Q: What surface of the target does the binder cover? The target is a DNA-binding MarR family transcriptional regulator from Actinomycetota: MPASDQPTPPPPCGTEIPRLGYLLKHAALHYMRLTAAELEPLGIGPQQWAALNCLDEQAGLSQREVAELLGVDRTTMVALIDHLQKQGWVERHPRPDDRRKNDVRLTAEGRDVLRRGADVIDDCERRFLAALPDPGADQFKRALQAVIDAG

The starting design is a 68-residue minibinder: PSEEELRELLRELRRIFEEIIENPGDEEAHERFHRRFRELVEMARESGNEEIIEEAIDLQFFVLQFQQ

This is the structural model for those sequences.
């Protein structure tokens, strides 16, 4: 007996658009898993790549400033920078105004892996948004930006 | 700390991550994650285990996307 020839009972979560929180969580997880998997052949993880990108965009950042931009605590920042230095991607330089303080800067190898990762990230975005017909991908990113800016 | 001890801590960290994914607003789980993360990273740095550090840092990156 079709119980639903009149009422529209809420189906299991497969037939109606779920609430926004579910959508945002699963979209973020999907994107993060895609980027991590695609970056793996370069030998760099997503947070490592984000750190290099941050350093490239803003010259002369202290470790504290990098931590603030990345949203990580001091322990994470120290471990991250130390790891990136061991990989040969960053180096510490004494600041001209206070030799006891160090700026963190990209090496040539760091800039190279950053550029290759950027190509990977661009491709990941294109593939992630491929289900959206034109101009839906651009509209989607703009909508997200507007919501973020409003907060 | 031995390689096995570090791996066990990393597995514990992954279990807490799963709790966070199931309920991103669980502040207690977030605090447990970051506390265990700090312990693991400090121990891995003392032993020079860069592979564990990398895995932990990548896992924390995912967790941070669900914090405020």
């Amino acid at each position: 007996m079709p119980a639903s020839d009149q009422p529209t009972p809420p189906p299991p979560c497969g037939t109606e658009i779920p609430r926004l929180g579910y959508l945002l969580k699963h979209a973020a997880l999907h994107y993060m898993r895609l980027t991590a998997a695609e970056l793996e052949p370069l030998g760099i993880g997503p947070q490592q790549w984000a750190a290099l990108n941050c350093l490239d965009e803003q010259a002369g950042l202290s470790q504290r400033e990098v931590a603030e931009l990345l949203g990580v605590d001091r322990t994470t920042m120290v471990a991250l920078i130390d790891h990136l230095q061991k990989q040969g991607w960053v180096e510490r330089h004494p600041r001209p105004d206070d030799r006891r303080k160090n700026d963190v800067r990209l090496t040539a190898e760091g800039r190279d892996v950053l550029r290759r990762g950027a190509d990977v990230i661009d491709d990941c975005e294109r593939r992630f948004l491929a289900a959206l017909p034109d101009p839906g991908a651009d509209q989607f990113k703009r909508a997200l930006q507007a919501v973020i800016d409003a907060g | 700390p031995s390689e096995e001890e570090l791996r066990e801590l990393l597995r514990e960290l992954r279990r807490i991550f799963e709790e966070i994914i199931e309920n991103p607003g669980d502040e207690e789980a977030h605090e447990r994650f970051h506390r265990r993360f700090r312990e693991l990273v400090e121990m891995a740095r003392e032993s020079g285990n860069e592979e564990i550090i990398e895995e932990a840092i990548d896992l924390q990156f995912f967790v941070l996307q669900f914090q405020q």

A: It covers a mostly helical surface of the target, running from Lys25, Leu29 and Met32, past Pro46 and Gln47, to Asp73, Thr76, Asp82, His83 and Lys86. Structures and binding effects here are all computed estimates, with no experimental test behind them.

Q: What do the binder mutations R45T, D58I and F62Y do together?

A: Predicted affinity falls sharply, and the variant has no reliable placement. Originally, Arg45 pairs with target Asp82, Asp58 rests against target Gly45 and Pro46, and Phe62 meets target Met32. Losing the salt bridge may contribute, but the mutations cannot be separated.

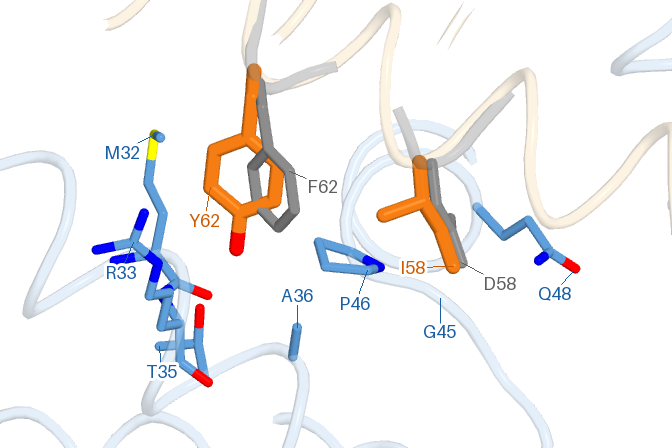
D58I and F62Y, overlaid on the earlier pose near target Met32, Gly45 and Pro46, with old side chains gray, new ones orange and target residues blue. The close-ups each come from a single predicted structure, whose polar contacts are dashed; the description keeps to bonds found in a majority of the models.

Q: And E42D with D58S?

A: This ranks far below the start, with an uncertain pose. Binder Glu42 has no stable contact to lose, so suspicion falls tentatively on removing Asp58 from beside target Gly45 and Pro46.

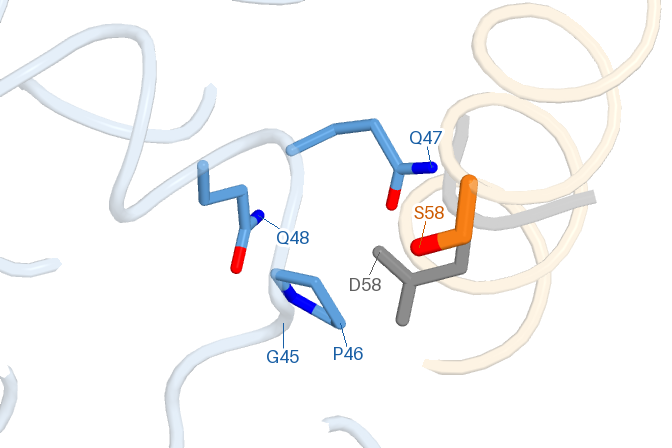
D58S near target Gly45, Pro46 and Gln48.

Q: What about F37T and Q65M?

A: The ranking is essentially unchanged, so the start stays. Thr37 gives up phenylalanine's contact with target Thr76, while Met65 meets target Met32 as glutamine does. Binder Arg38 loses its salt bridge to target Asp73, perhaps offset by binder Glu42 reaching target Thr75.

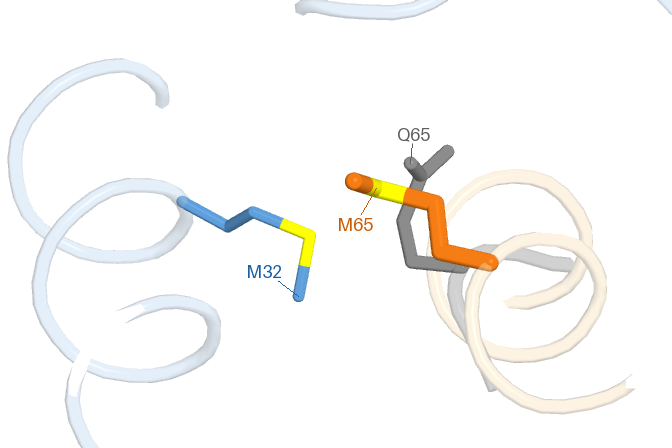
Q65M beside target Met32.

Q: How do E22D and F61H fare?

A: They rank lower, and the pose is unresolved. Binder Glu22 only grazes target Lys25, but Phe61 lies against target Pro46 and Gln47, where a smaller, more polar histidine may fit less well.

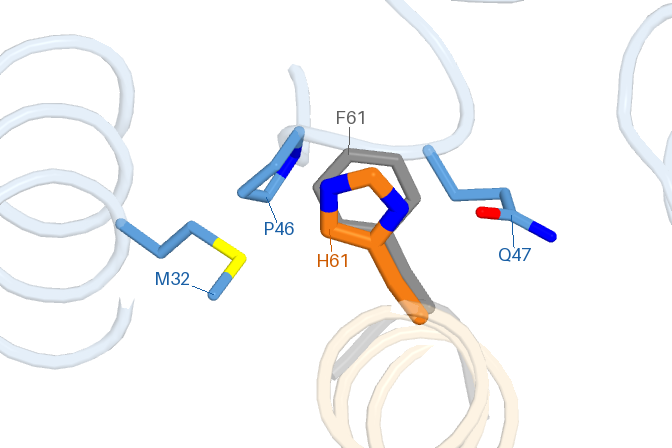
F61H near target Met32, Pro46 and Gln47.

Q: And F37D with F61Y?

A: Predicted affinity rises, making this the running best. Tyr61 keeps a large ring against target Pro46 and Gln47. Asp37 only brushes target Thr76, while binder Val41 gains target Thr75. Neither mutation can take sole credit.

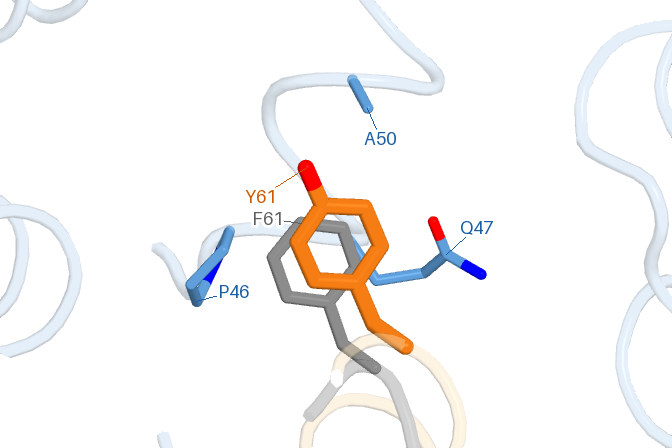
F61Y near target Pro46, Gln47 and Ala50.

Q: What follows from adding E50L and L59F?

A: A steep fall in predicted affinity, with no dependable pose. Binder Glu50 hydrogen-bonds to target His83 and forms a salt bridge with target Lys86, and leucine can do neither. Binder Leu59 has no lasting contact, though a ring there could disturb helix 3.

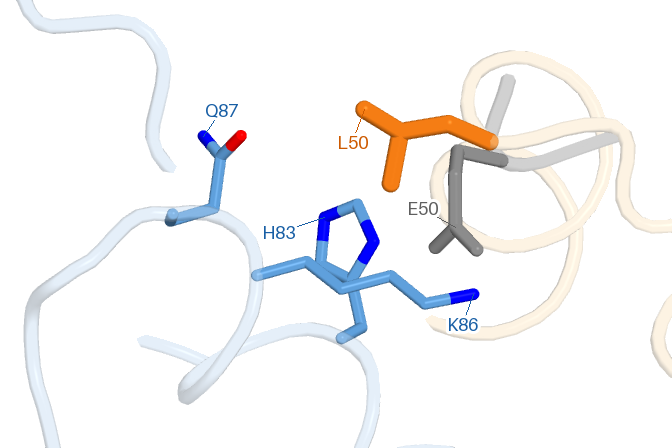
E50L, overlaid on the earlier pose near target His83 and Lys86.

Q: And E50I with F62W?

A: This variant ranks far lower. Ile50 loses target Lys86 and scarcely reaches target His83. Trp62 adds target Pro46 to its Met32 contact, and binder Glu22 pairs with target Lys25, but these gains apparently cannot cover the losses, which include binder Glu54's hydrogen bond to target Gln48.

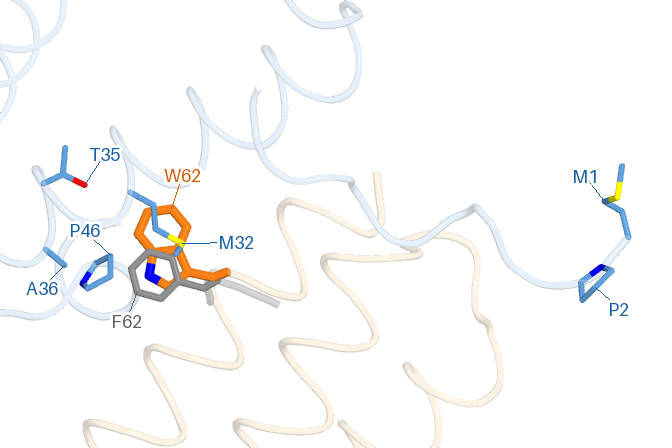
F62W near target Met32, Ala36 and Pro46.

Q: What happens with Y61D and F62R?

A: Predicted affinity drops heavily, and no convincing pose emerges. Charges replace the rings covering target Pro46, Gln47 and Met32, probably a poor match for a largely nonpolar patch.

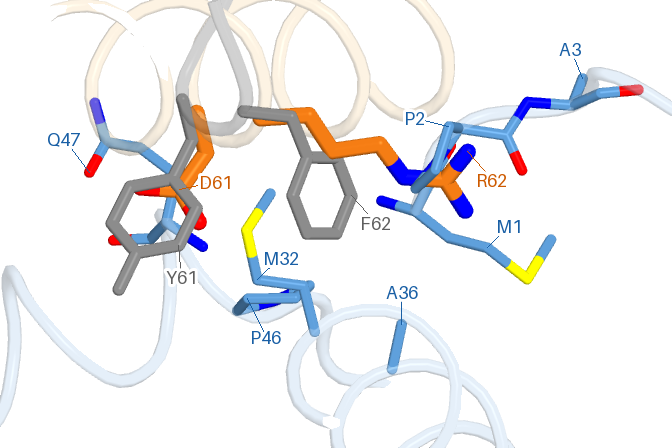
Y61D and F62R, overlaid on the earlier pose near target Met32, Pro46 and Gln47.

Q: How about Q60G and F66R?

A: They rank much lower, without a trustworthy pose. Glycine removes Gln60's hydrogen bond to target Thr76 and may loosen the helix. Arginine puts a charge where Phe66 meets nonpolar target Leu29 and Met32.

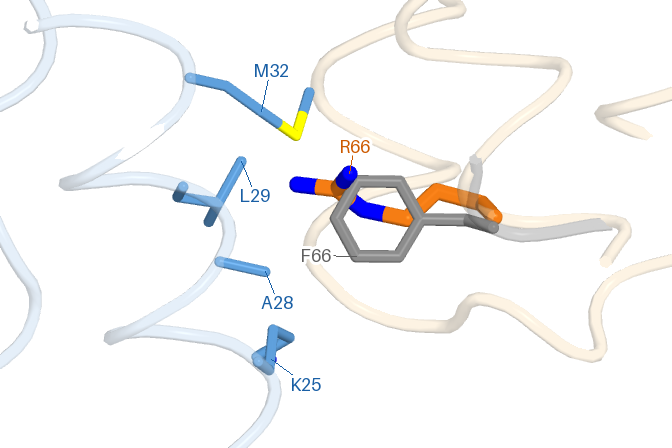
F66R, overlaid on the earlier pose near target Lys25, Leu29 and Met32.

Q: And R45K with E54Q?

A: Predicted affinity falls. Lys45 keeps the salt bridge to target Asp82 but loses target Ala79. Gln54 still hydrogen-bonds to target Gln48 and adds target His83. Binder Arg38 and Asp58 lose packing against target Asp73 and Gly45, respectively, so the cost may be spread out.

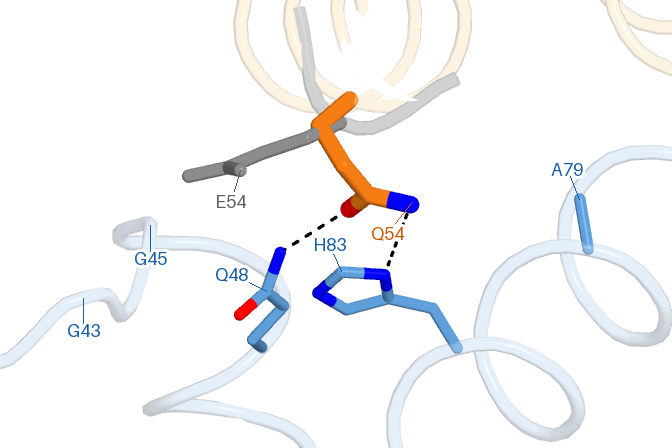
E54Q near target Gln48 and His83.

Q: What do D37L and Q65A do?

A: The pair ranks higher and becomes the running best. Leu37, like aspartate, just skims target Thr76, and Ala65 still meets target Met32. Binder Tyr61 now reaches Met32 too, and binder Phe62 reaches target Arg33, perhaps because alanine leaves room. Binder Gln60 trades its hydrogen bond with target Thr76 for contact with target Val72.

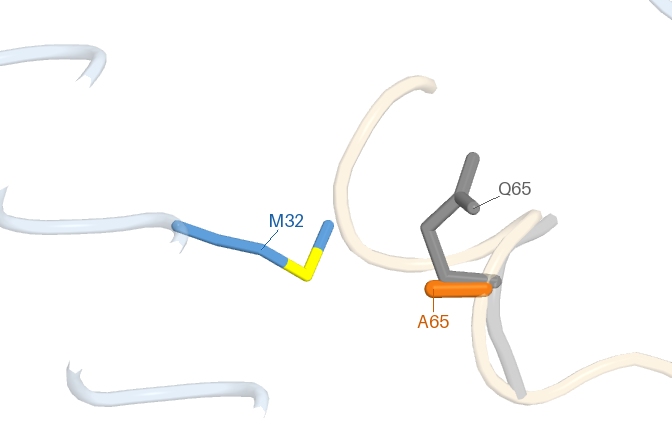
Q65A beside target Met32.

Q: And I57V with F62W?

A: Here predicted affinity falls. The shorter Val57 keeps target Gln47 but loses target Leu80. Trp62 swaps target Arg33 for Pro46, while binder Tyr61 and Ala65 lose target Met32, possibly displaced by the bigger ring.

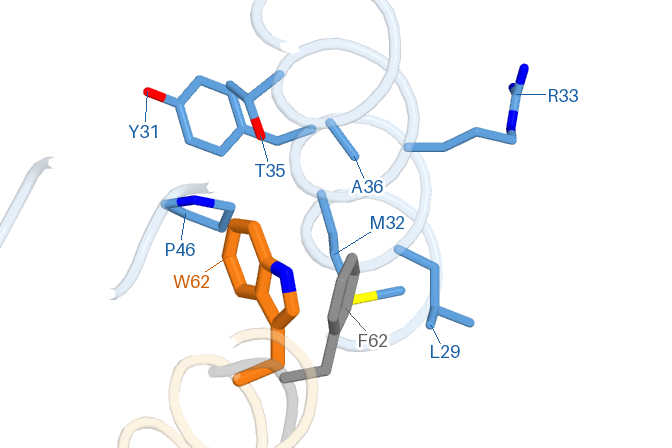
F62W near target Met32, Arg33 and Pro46.

Q: What about R38L and F66I?

A: The variant ranks below the running best. Leu38 preserves arginine's contact with target Thr75, but Ile66 touches only target Leu29, where phenylalanine also spans target Lys25. That shorter reach may matter, as may binder Gln60 leaving target Val72.

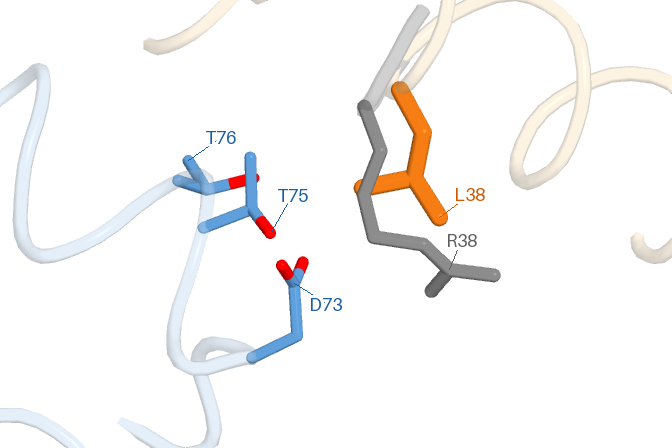
R38L near target Asp73, Thr75 and Thr76.

Q: And R45Q with E51K?

A: Predicted affinity holds about level, and neither is kept. Gln45 stays against target Ala79 and replaces the salt bridge to target Asp82 with a hydrogen bond, suggesting the charge is dispensable. Binder position 51 makes no consistent contact either way.

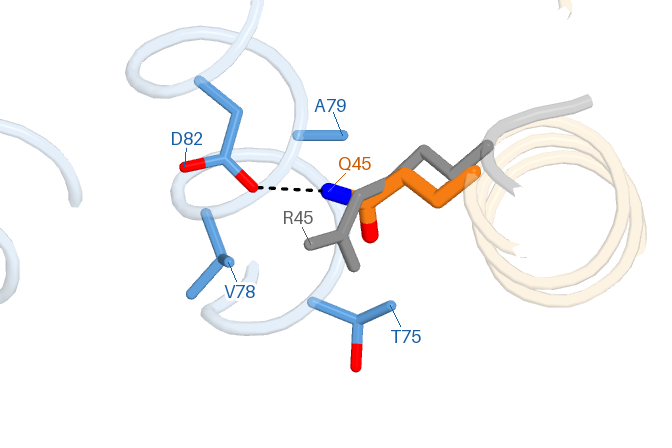
R45Q near target Ala79 and Asp82.

Q: How do V41L, I57L and Q60D compare?

A: They rank higher, and all are carried forward. The longer Leu41 adds target Thr76 to its Ala79 contact, while Leu57 preserves target Gln47 and Leu80. Asp60 leaves target Val72 and hydrogen-bonds to target Gln47. Fuller packing and the new bond may both help.

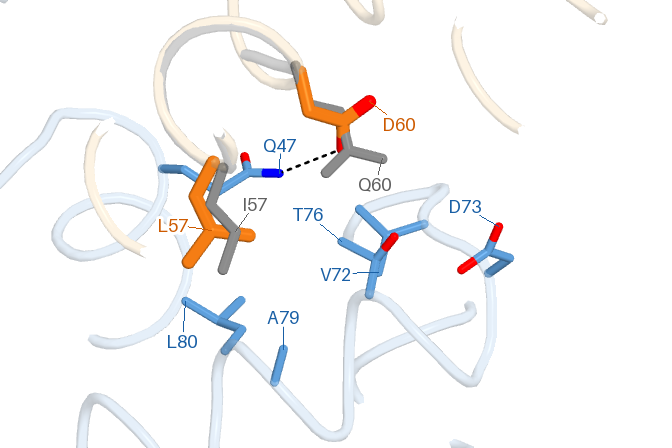
I57L and Q60D near target Gln47, Val72 and Leu80.

Q: And R38H with Y61W?

A: Predicted affinity rises, giving a new running best. His38 exchanges arginine's salt bridge with target Asp73 for hydrogen bonds to target Asp73 and Thr76. Trp61 meets the same target Met32, Pro46 and Gln47, plausibly covering them more fully, and binder Leu64 gains target Val72.

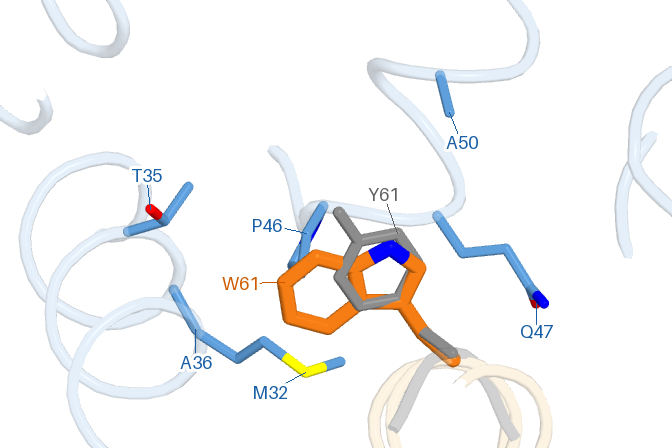
Y61W near target Met32, Pro46 and Gln47.

Q: What comes of H34L, L41I and E50A?

A: The variant ranks far lower. Leu34 sits more firmly against target Asp73 than histidine, but Ile41 loses target Thr76. Ala50 forfeits the bonds to target His83 and Lys86, which likely outweighs removing glutamate's repulsion from target Asp82.

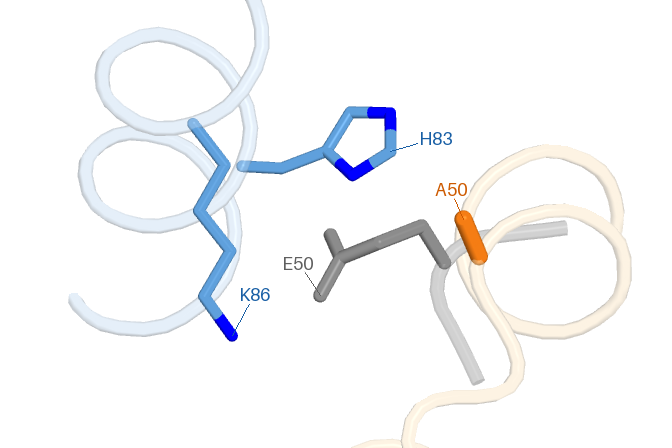
E50A near target His83 and Lys86.

Q: And F17L, L37R and F66W?

A: Predicted affinity falls a long way. Binder position 17 remains off the interface. Arg37 presses on target Thr76, which binder His38 and Leu41 lose, perhaps through crowding. Trp66 leaves target Leu29 and hardly contacts target Lys25, and binder Trp61 loses target Gln47.

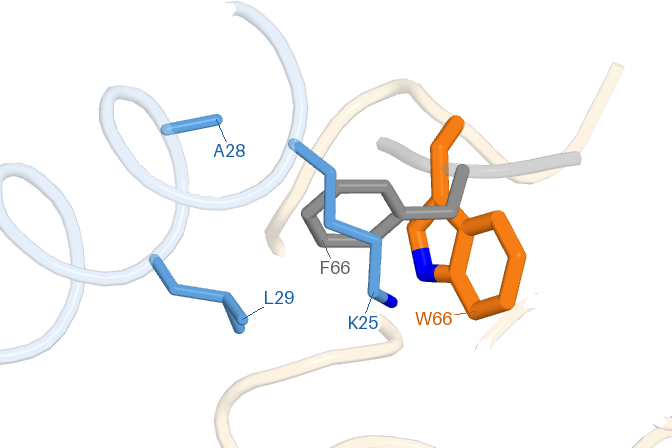
F66W near target Lys25, Ala28 and Leu29.

Q: Which design is best overall?

A: The variant that adds R38H and Y61W ranks far above the start, with a confidently predicted interface. Relative to the start, it carries F37L, R38H, V41L, I57L, Q60D, F61W and Q65A.

Its sequence is: PSEEELRELLRELRRIFEEIIENPGDEEAHERFHRRLHELLEMARESGNEEIIEEALDLDWFVLAFQQ

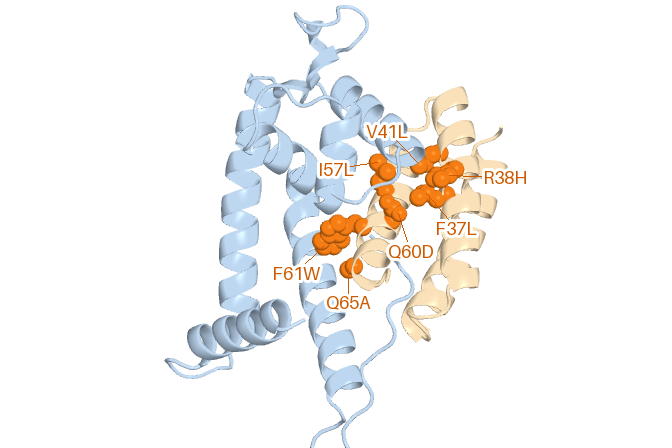
The final complex, with the target pale blue, the binder pale orange and side chains that differ from the start as orange spheres.

Q: What does this target want from a binder?

A: The predictions favor a large aromatic at binder position 61 over target Met32, Pro46 and Gln47, with Phe62 and a small Ala65 also meeting Met32, and Phe66 against target Lys25 and Leu29. Leucines at binder 41 and 57 suit target Ala79 and Leu80, respectively.

They also favor matched polar partners: binder Glu50 for target His83 and Lys86, binder His38 for target Asp73 and Thr76, binder Asp60 for target Gln47, and arginine or glutamine at binder 45 for target Asp82.

Since mutations come in groups, the warnings are inferences: avoid nonpolar residues at binder 50, charges at 61, 62 or 66, tryptophan at 62 or 66, and replacing Asp58.